# Shaping a nanobody against a VbhA antitoxin domain

A lone tryptophan stands out in the largely helical site considered here, among valines, methionines and charged side chains. The target is an antitoxin VbhA domain-containing protein from Gammaproteobacteria, and the binder is a nanobody (VHH).

Target sequence: MTDTSTEAHRRACEARTWLREGYVTEAKVAELMQRISDKRGCAAANELREEMRLQWKSRREWWEGAPL

Starting nanobody: EVQLVESGGGLVQPGGSLRLSCAASGFPFHFYYMSWVRQAPGKGLEWIGRIYYNGNADYNPSLKSLVTISRDNSKNTLYLQMNSLRAEDTATYYCARPQSLLYDELAIWGQGTTVTVSS

Folding the sequences together gives this model.
């Protein structure tokens, strides 16, 4: 069984990957959320979206050269 | 067009209960957390709480015992249940949505619905 800190790390890494790939505009994020929802279900899409929001908010801390 | 329309306000006696509704349209409602905010006459904005896609909610600690936020994603509707209302709960109540899927800042607001608590 994966512990909570390991799962938290995995979620953060996935979210950061999408953000670095340019999924930072309303249109791109909405398209991504629909795509994840179709493949992994609505709960998974929303969990990813929430993590992307948190990582975006803190982007100065982990993303050198982060967009303003 | 993104729209939020509140309804359900009115006159209620102290100790009463009221449920407000917020009808959302023009965006994929189920992906957004949604917030309720109120403004008493002559006062600033007071954050009530927010609700995530799954029904979990965070509340202003000073209001937590008085309110319950809920949502029905199949109807694109947000609700605010208020109980044991007091005169100080007289305010205009707004539902609000963040600027975008990645931002916390509330940027899309309804016109508000007015609740008056008076004997």
């Amino acid at each position: 069984m994966t512990d909570t800190s390991t799962e938290a790390h995995r979620r953060a890494c996935e979210a950061r990957t999408w953000l670095r790939e340019g999924y930072v505009t309303e249109a791109k994020v909405a398209e991504l959320m629909q795509r994840i929802s179709d493949k992994r279900g609505c709960a998974a899409a929303n969990e990813l979206r929430e993590e992307m929001r948190l990582q975006w908010k803190s982007r100065r801390e982990w993303w050198e050269g982060a967009p303003l | 067009e993104v729209q939020l329309v509140e309804s359900g306000g009115g006159l209620v006696q102290p100790g009463g209960s009221l449920r407000l509704s917020c009808a959302a349209s023009g965006f994929p409602f189920h992906f957004y957390y949604m917030s309720w905010v109120r403004q008493a006459p002559g006062k600033g904005l007071e954050w009530i709480g927010r609700i995530y896609y799954n029904g979990n909610a965070d509340y202003n600690p000073s209001l937590k015992s008085l309110v319950t936020i809920s949502r029905d994603n199949s109807k694109n509707t947000l609700y605010l249940q208020m109980n044991s209302l007091r005169a100080e709960d007289t305010a205009t109540y707004y539902c609000a949505r963040p600027q975008s899927l990645l931002y916390d800042e509330l940027a899309i607001w309804g016109q508000g619905t007015t609740v008056t608590v008076s004997s």

Numbering runs sequentially along each chain, without an antibody scheme. All structures, and all verdicts on whether binding rises, falls or holds, are computed rather than measured. Each mutant is made from the best design so far, the incumbent, and compared with it.

At the start, the nanobody meets the target through Phe31 and Tyr32 in CDR1, Tyr53 in CDR2, and Leu101, Leu102, Tyr103 and Asp104 in CDR3.

## 1. Y32T and Y53V

What happens when Y32T and Y53V replace two tyrosines with short, branched residues? Computed binding goes down. Tyr32 hydrogen-bonds to the target's Glu26, and Tyr53 rests against its Asn46. The mutant has no reliable placement on the target. Threonine and valine may be too short to reach these partners, though either mutation could be responsible.

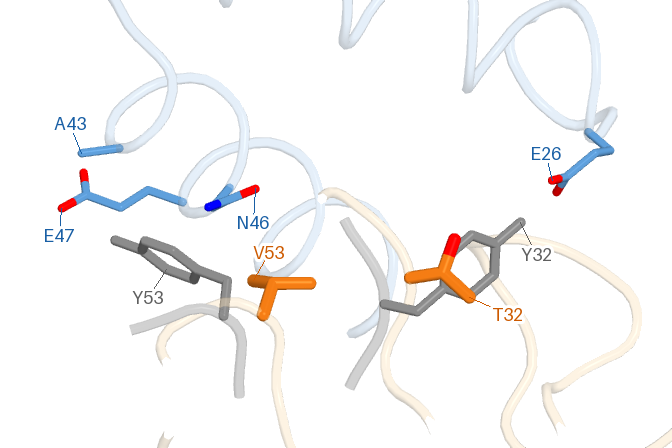
Y32T and Y53V near target Glu26, Ala43, Asn46 and Glu47, with old side chains gray, new ones orange and target residues blue. These views use one predicted model apiece and draw its polar contacts as dashes; some don't hold up in repeat predictions, and the text doesn't count them.

## 2. F31W

How does a larger ring in CDR1 fare, with F31W? Computed binding is about level, and the incumbent stays. Phe31 lies against target Met33 and Asn46, while its backbone hydrogen-bonds to Arg49. Tryptophan keeps all of this and also reaches target Ser37, Cys42 and Ala45. There seems to be room here, but filling it brings no clear benefit.

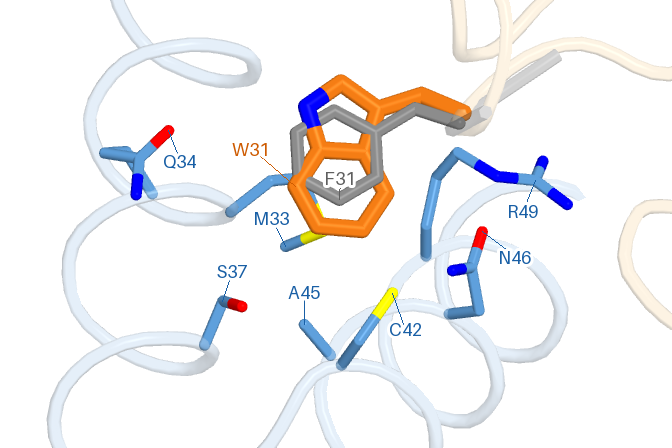
F31W beside target Met33, Ser37, Cys42, Ala45, Asn46 and Arg49.

## 3. F31E and Y32G

What follows when F31E and Y32G exchange neighboring rings for an acid and a glycine? The pair is disfavored by the calculation, and its binding geometry is uncertain. Glutamate is probably a poor substitute for a ring against the target's nonpolar Met33, and glycine has no side chain to offer target Glu26. The two effects cannot be separated here.

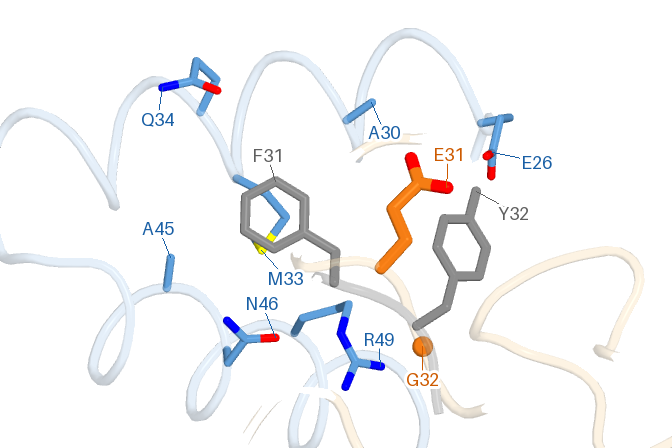
F31E and Y32G laid onto the incumbent's pose, near target Glu26, Met33, Asn46 and Arg49.

## 4. F31D

What does an acid do on its own, in F31D? The modelled interaction gets weaker, with no dependable pose. Target Arg49 might look like a partner for aspartate, but its hydrogen bond is to the backbone of binder residue 31. The side chain lies against target Met33 and Asn46, where a broad ring apparently serves better than a small charged group.

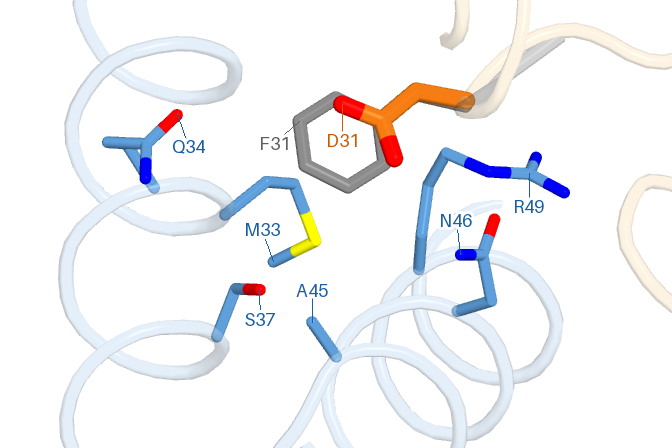
F31D laid onto the incumbent's pose, near target Met33, Asn46 and Arg49.

## 5. L102Y and Y103S

How does CDR3 respond to L102Y with Y103S? This mutant is inferior by the score. Leu102 sits in a hydrophobic patch formed by target Val24, Val29, Met52 and Trp56, and Tyr103 both leans on and hydrogen-bonds to that tryptophan. The new contacts cannot be assigned with confidence. Either a bulky, polar-tipped residue at 102 or the missing ring at 103 could explain the decline.

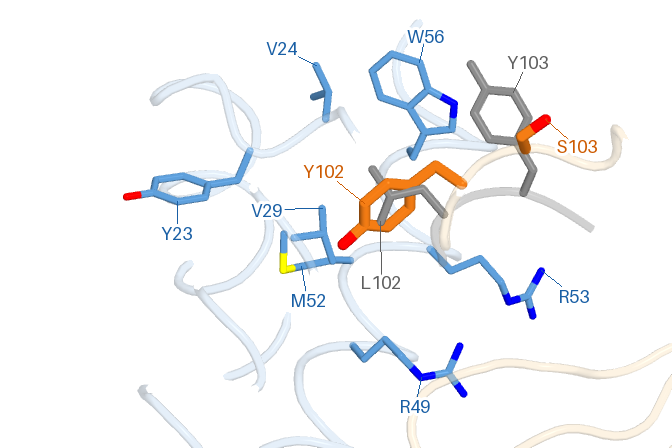
L102Y and Y103S with target Val24, Val29, Met52 and Trp56.

## 6. L102F

What about a purely nonpolar ring in that patch, through L102F alone? It is predicted to diminish binding, and no convincing complex emerges. Since phenylalanine is also hydrophobic, the likely issue is shape: branched leucine may fit among the target's valines, Met52 and Trp56 better than a larger, flat ring.

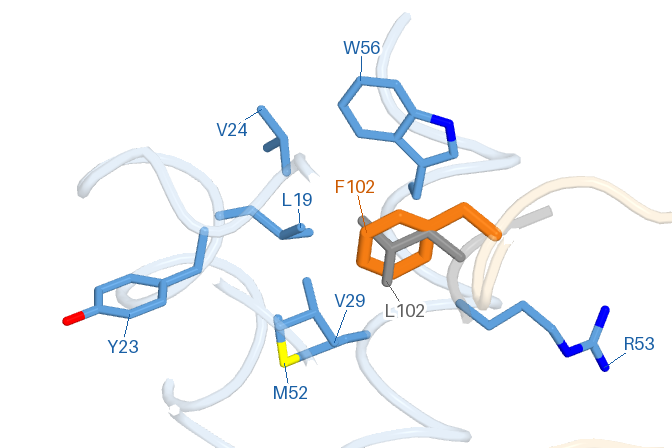
L102F among target Leu19, Val24, Val29, Met52 and Trp56.

## 7. L101A

What comes of trimming the adjacent leucine with L101A? Computed binding falls. Leu101 nestles against target Glu26, Val29, Ala30 and Arg49, and its backbone hydrogen-bonds to Glu26. The mutant's pose is unresolved. Alanine could in principle keep the backbone bond, so lost side-chain packing is the likelier cause.

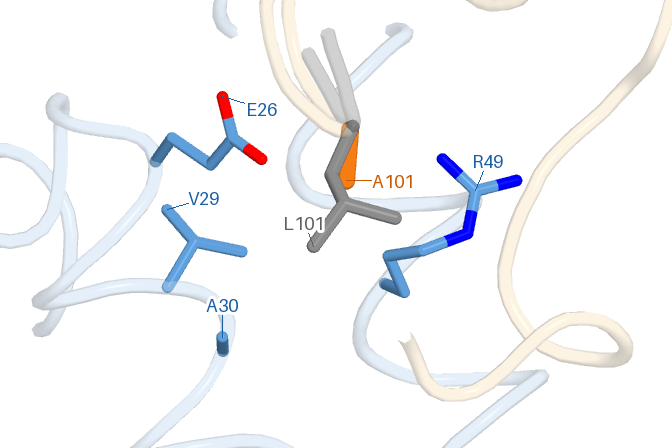
L101A facing target Glu26, Val29, Ala30 and Arg49.

## 8. H30K

Does H30K, at the rim of the interface in CDR1, make a difference? The modelled interaction gets stronger, and this mutant becomes the incumbent. His30 only grazes target Cys42 and Asn46, while the longer lysine brushes Gln34 and Ser37 as well. Elsewhere, Phe31 gains packing against target Ser37, and the Leu101 backbone gains a hydrogen bond to target Arg49. The benefit may come from better seating of these other residues.

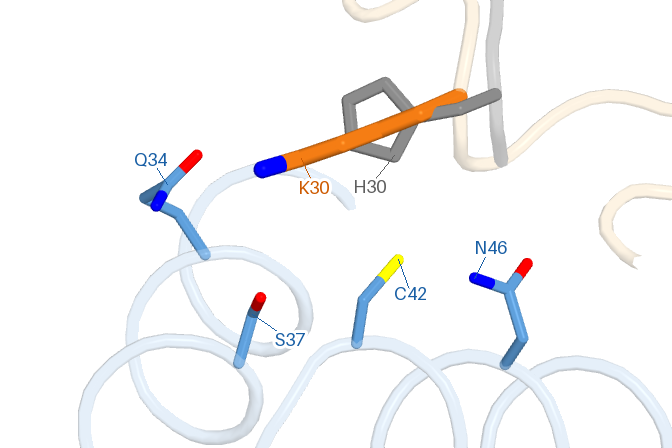
H30K near target Gln34, Ser37, Cys42 and Asn46.

## 9. K30H and Y33R

What if K30H restores the histidine while Y33R adds a charge nearby? Computed binding drops sharply, leaving no trustworthy pose. Lys30 touches the target only lightly, and Tyr33 has no lasting contact with it. Undoing the previous gain probably contributes, and arginine may add a penalty of its own, but the contacts do not explain so large a fall.

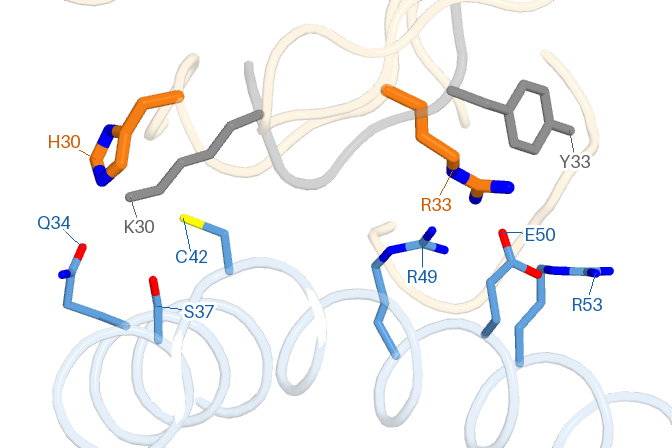
K30H and Y33R with target Gln34, Ser37, Cys42, Arg49 and Arg53.

## 10. Y53M

How does a flexible chain compare with the CDR2 ring, in Y53M? Methionine is disfavored by the calculation. In the incumbent, Tyr53 covers target Ala43 and Asn46, whereas the mutant cannot be placed reliably. A flat, rigid ring may suit this stretch of helix better than a narrow, mobile side chain.

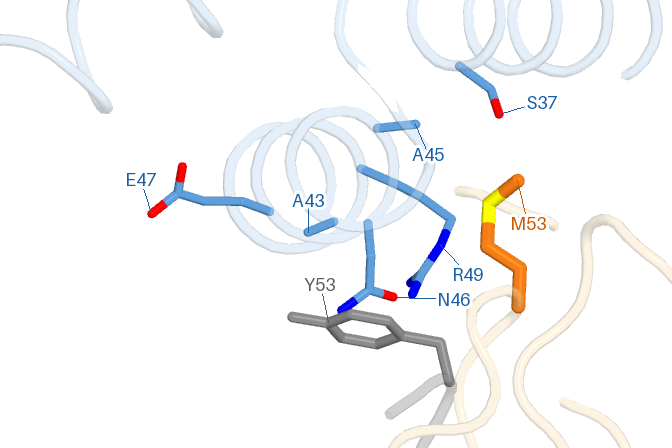
Y53M beside target Ala43, Ala45, Asn46 and Glu47.

## 11. Y103S

What does Y103S do when Leu102 is left in place? It is predicted to boost binding and is carried forward. Serine gives up the tyrosine's hydrogen bond and packing with target Trp56 and merely skims target Arg53, so the contacts do not account for the gain. The result does point to L102Y as the likely liability in mutant 5, although that mutant also lacks Lys30.

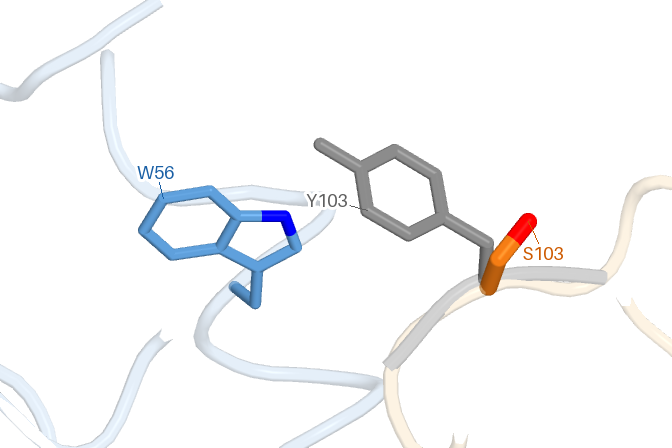
Y103S next to target Trp56.

## 12. L101N

What is the effect of L101N, which puts a polar group of similar size in place of leucine? The modelled interaction gets much weaker, and no clear binding mode remains. Leu101 now makes backbone hydrogen bonds to target Glu26 and Arg49, while its side chain lies against them, Val29 and Ala30. Burying an amide there probably costs favorable contacts with water. Together with L101A, this suggests a need for both bulk and nonpolar character.

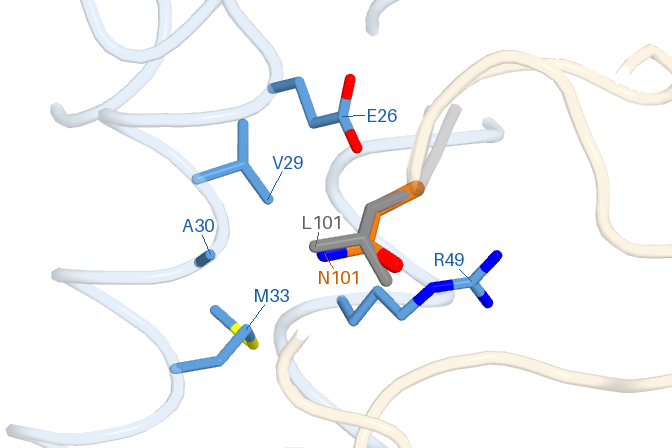
L101N among target Glu26, Val29, Ala30, Met33 and Arg49.

## 13. Q99A and A107G

Do Q99A and A107G, which shrink two CDR3 residues, change anything? The mutant is superior by the score and takes over as incumbent. Neither position holds a steady contact with the target before or after. An effect on loop shape or flexibility is possible, but the contacts offer no explanation, and neither mutation can be credited alone.

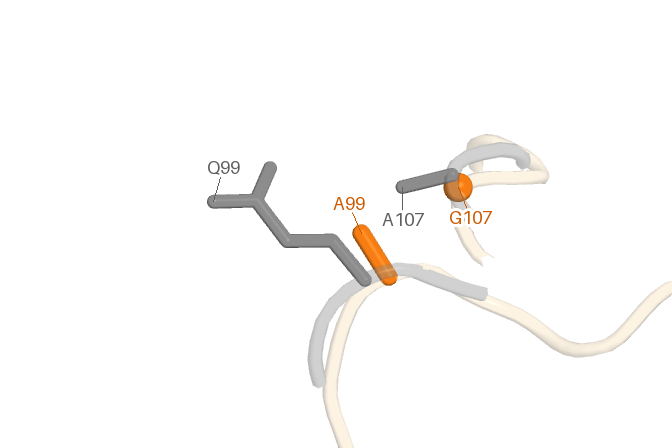
Q99A and A107G, with no target residue close enough to be drawn.

## 14. Y33P and E105A

Where do Y33P in CDR1 and E105A in CDR3 lead? Computed binding goes up, and both are kept. Neither old residue engages the target consistently; Pro33 just reaches target Arg49, and Ala105 has no regular partner. The gain comes despite the loss of a backbone hydrogen bond between Lys30 and target Asn46, and of the salt bridge between Asp104 and target Lys57. Proline might stiffen CDR1 usefully, but its share is unknown.

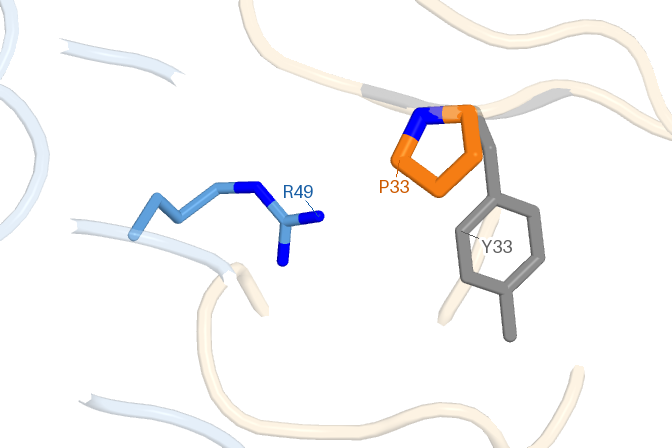
Y33P next to target Arg49.

## 15. P33Y and L101F

What results when P33Y brings back the tyrosine and L101F enlarges the leucine? The combination is strongly disfavored by the calculation. Phe101 lies against the same target residues as leucine and keeps the backbone hydrogen bond to Glu26, but loses the one to Arg49. Tyr33 now rests on target Arg53, and Asp104 regains its bridge to target Lys57, yet these additions do not compensate. The ring at 101 may displace the backbone, though removing the proline could also matter.

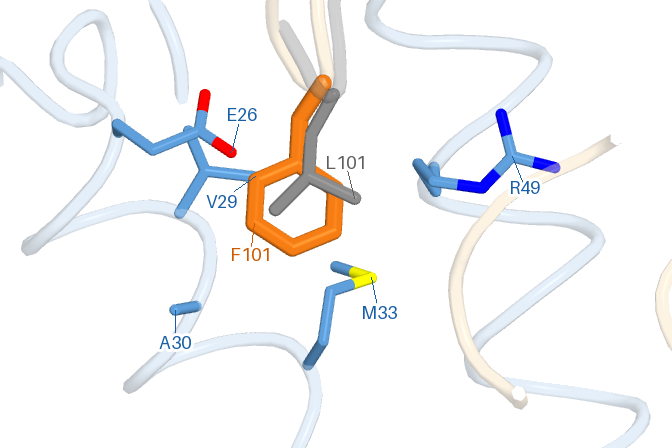
L101F facing target Glu26, Val29, Ala30, Met33 and Arg49.

## 16. Y32K and L102V

How do Y32K and L102V fare, one adding charge and the other shortening a branched chain? They are predicted to diminish binding greatly, and the complex is poorly defined. Lysine could in principle pair with target Glu26, but may not reproduce the geometry of the tyrosine's hydrogen bond. Valine may underfill the patch around target Met52 and Trp56. Either or both could be at fault.

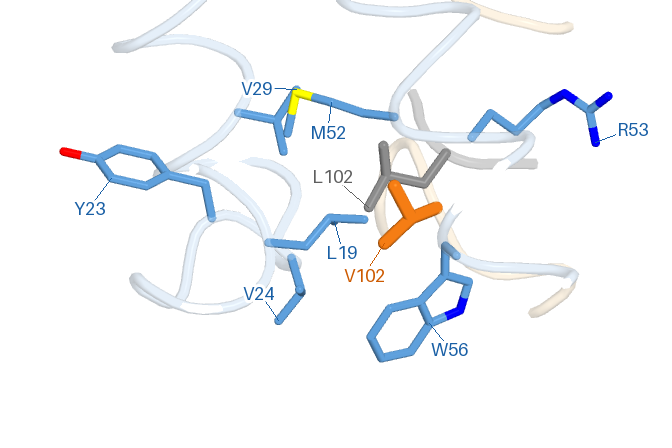
L102V among target Val24, Val29, Met52 and Trp56.

## 17. R97K and L102R

What happens when R97K swaps one positive residue for another and L102R introduces a new one? The mutant is far inferior by the score and has no credible pose. Arg97 forms a salt bridge with target Glu26, which the shorter lysine might not preserve. Placing a charge in the hydrophobic patch occupied by Leu102 looks more costly on chemical grounds, but neither mutation is tested alone.

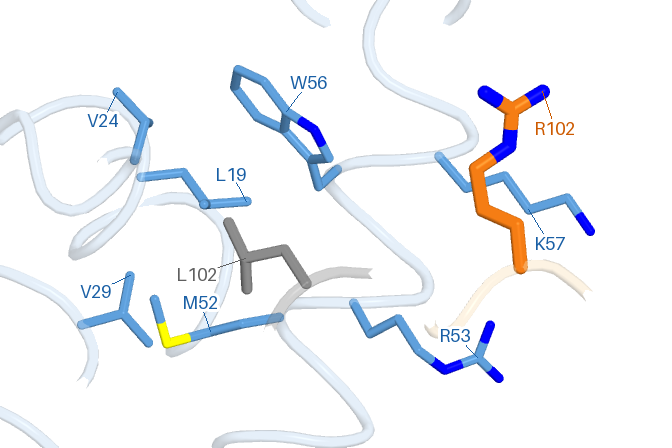
L102R laid onto the incumbent's pose, near target Val24, Val29, Met52, Arg53 and Trp56.

## The final design and what the target wants

The best design is mutant 14, which carries H30K, Y33P, Q99A, Y103S, E105A and A107G. Its predicted binding is far stronger than that of the starting nanobody, and its interface is modelled with confidence.

Final nanobody: EVQLVESGGGLVQPGGSLRLSCAASGFPFKFYPMSWVRQAPGKGLEWIGRIYYNGNADYNPSLKSLVTISRDNSKNTLYLQMNSLRAEDTATYYCARPASLLSDALGIWGQGTTVTVSS

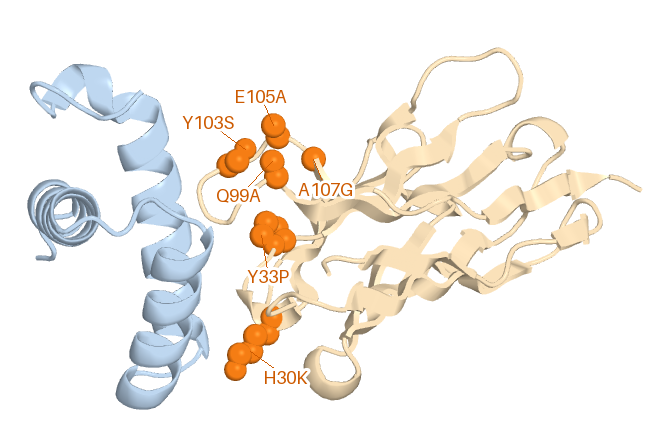
The final complex, with the target pale blue, the binder pale orange and side chains that differ from the start as orange spheres.

The predictions favor a pair of leucines in CDR3. Leu101 lies over target Val29 and Ala30 with its backbone bonded to Glu26 and Arg49, while Leu102 fills the patch of target Val24, Val29, Met52 and Trp56. Alanine or asparagine at 101 and phenylalanine at 102 are each disfavored alone, and every double mutant that alters either leucine also loses ground.

Around this core, the models favor aromatic rings and matched polar partners. Phe31 covers target Met33, Gln34 and Ser37; tryptophan is tolerated in its place, but acids appear unsuitable. Tyr53 covers target Ala43 and Asn46 and is preferred to methionine. Target Glu26 takes a hydrogen bond from Tyr32 and a salt bridge from Arg97, and target Arg53 pairs with Asp104, although no mutant isolates these polar contacts.

The predicted gains come from the margins: lysine at 30, serine at 103, and the paired changes at 99 and 107 and at 33 and 105. The calculations therefore favor varying these flanking loop positions while keeping the rings at 31, 32 and 53 and the salt bridges to target Glu26 and Arg53, and avoiding changes of size or polarity at the two leucines.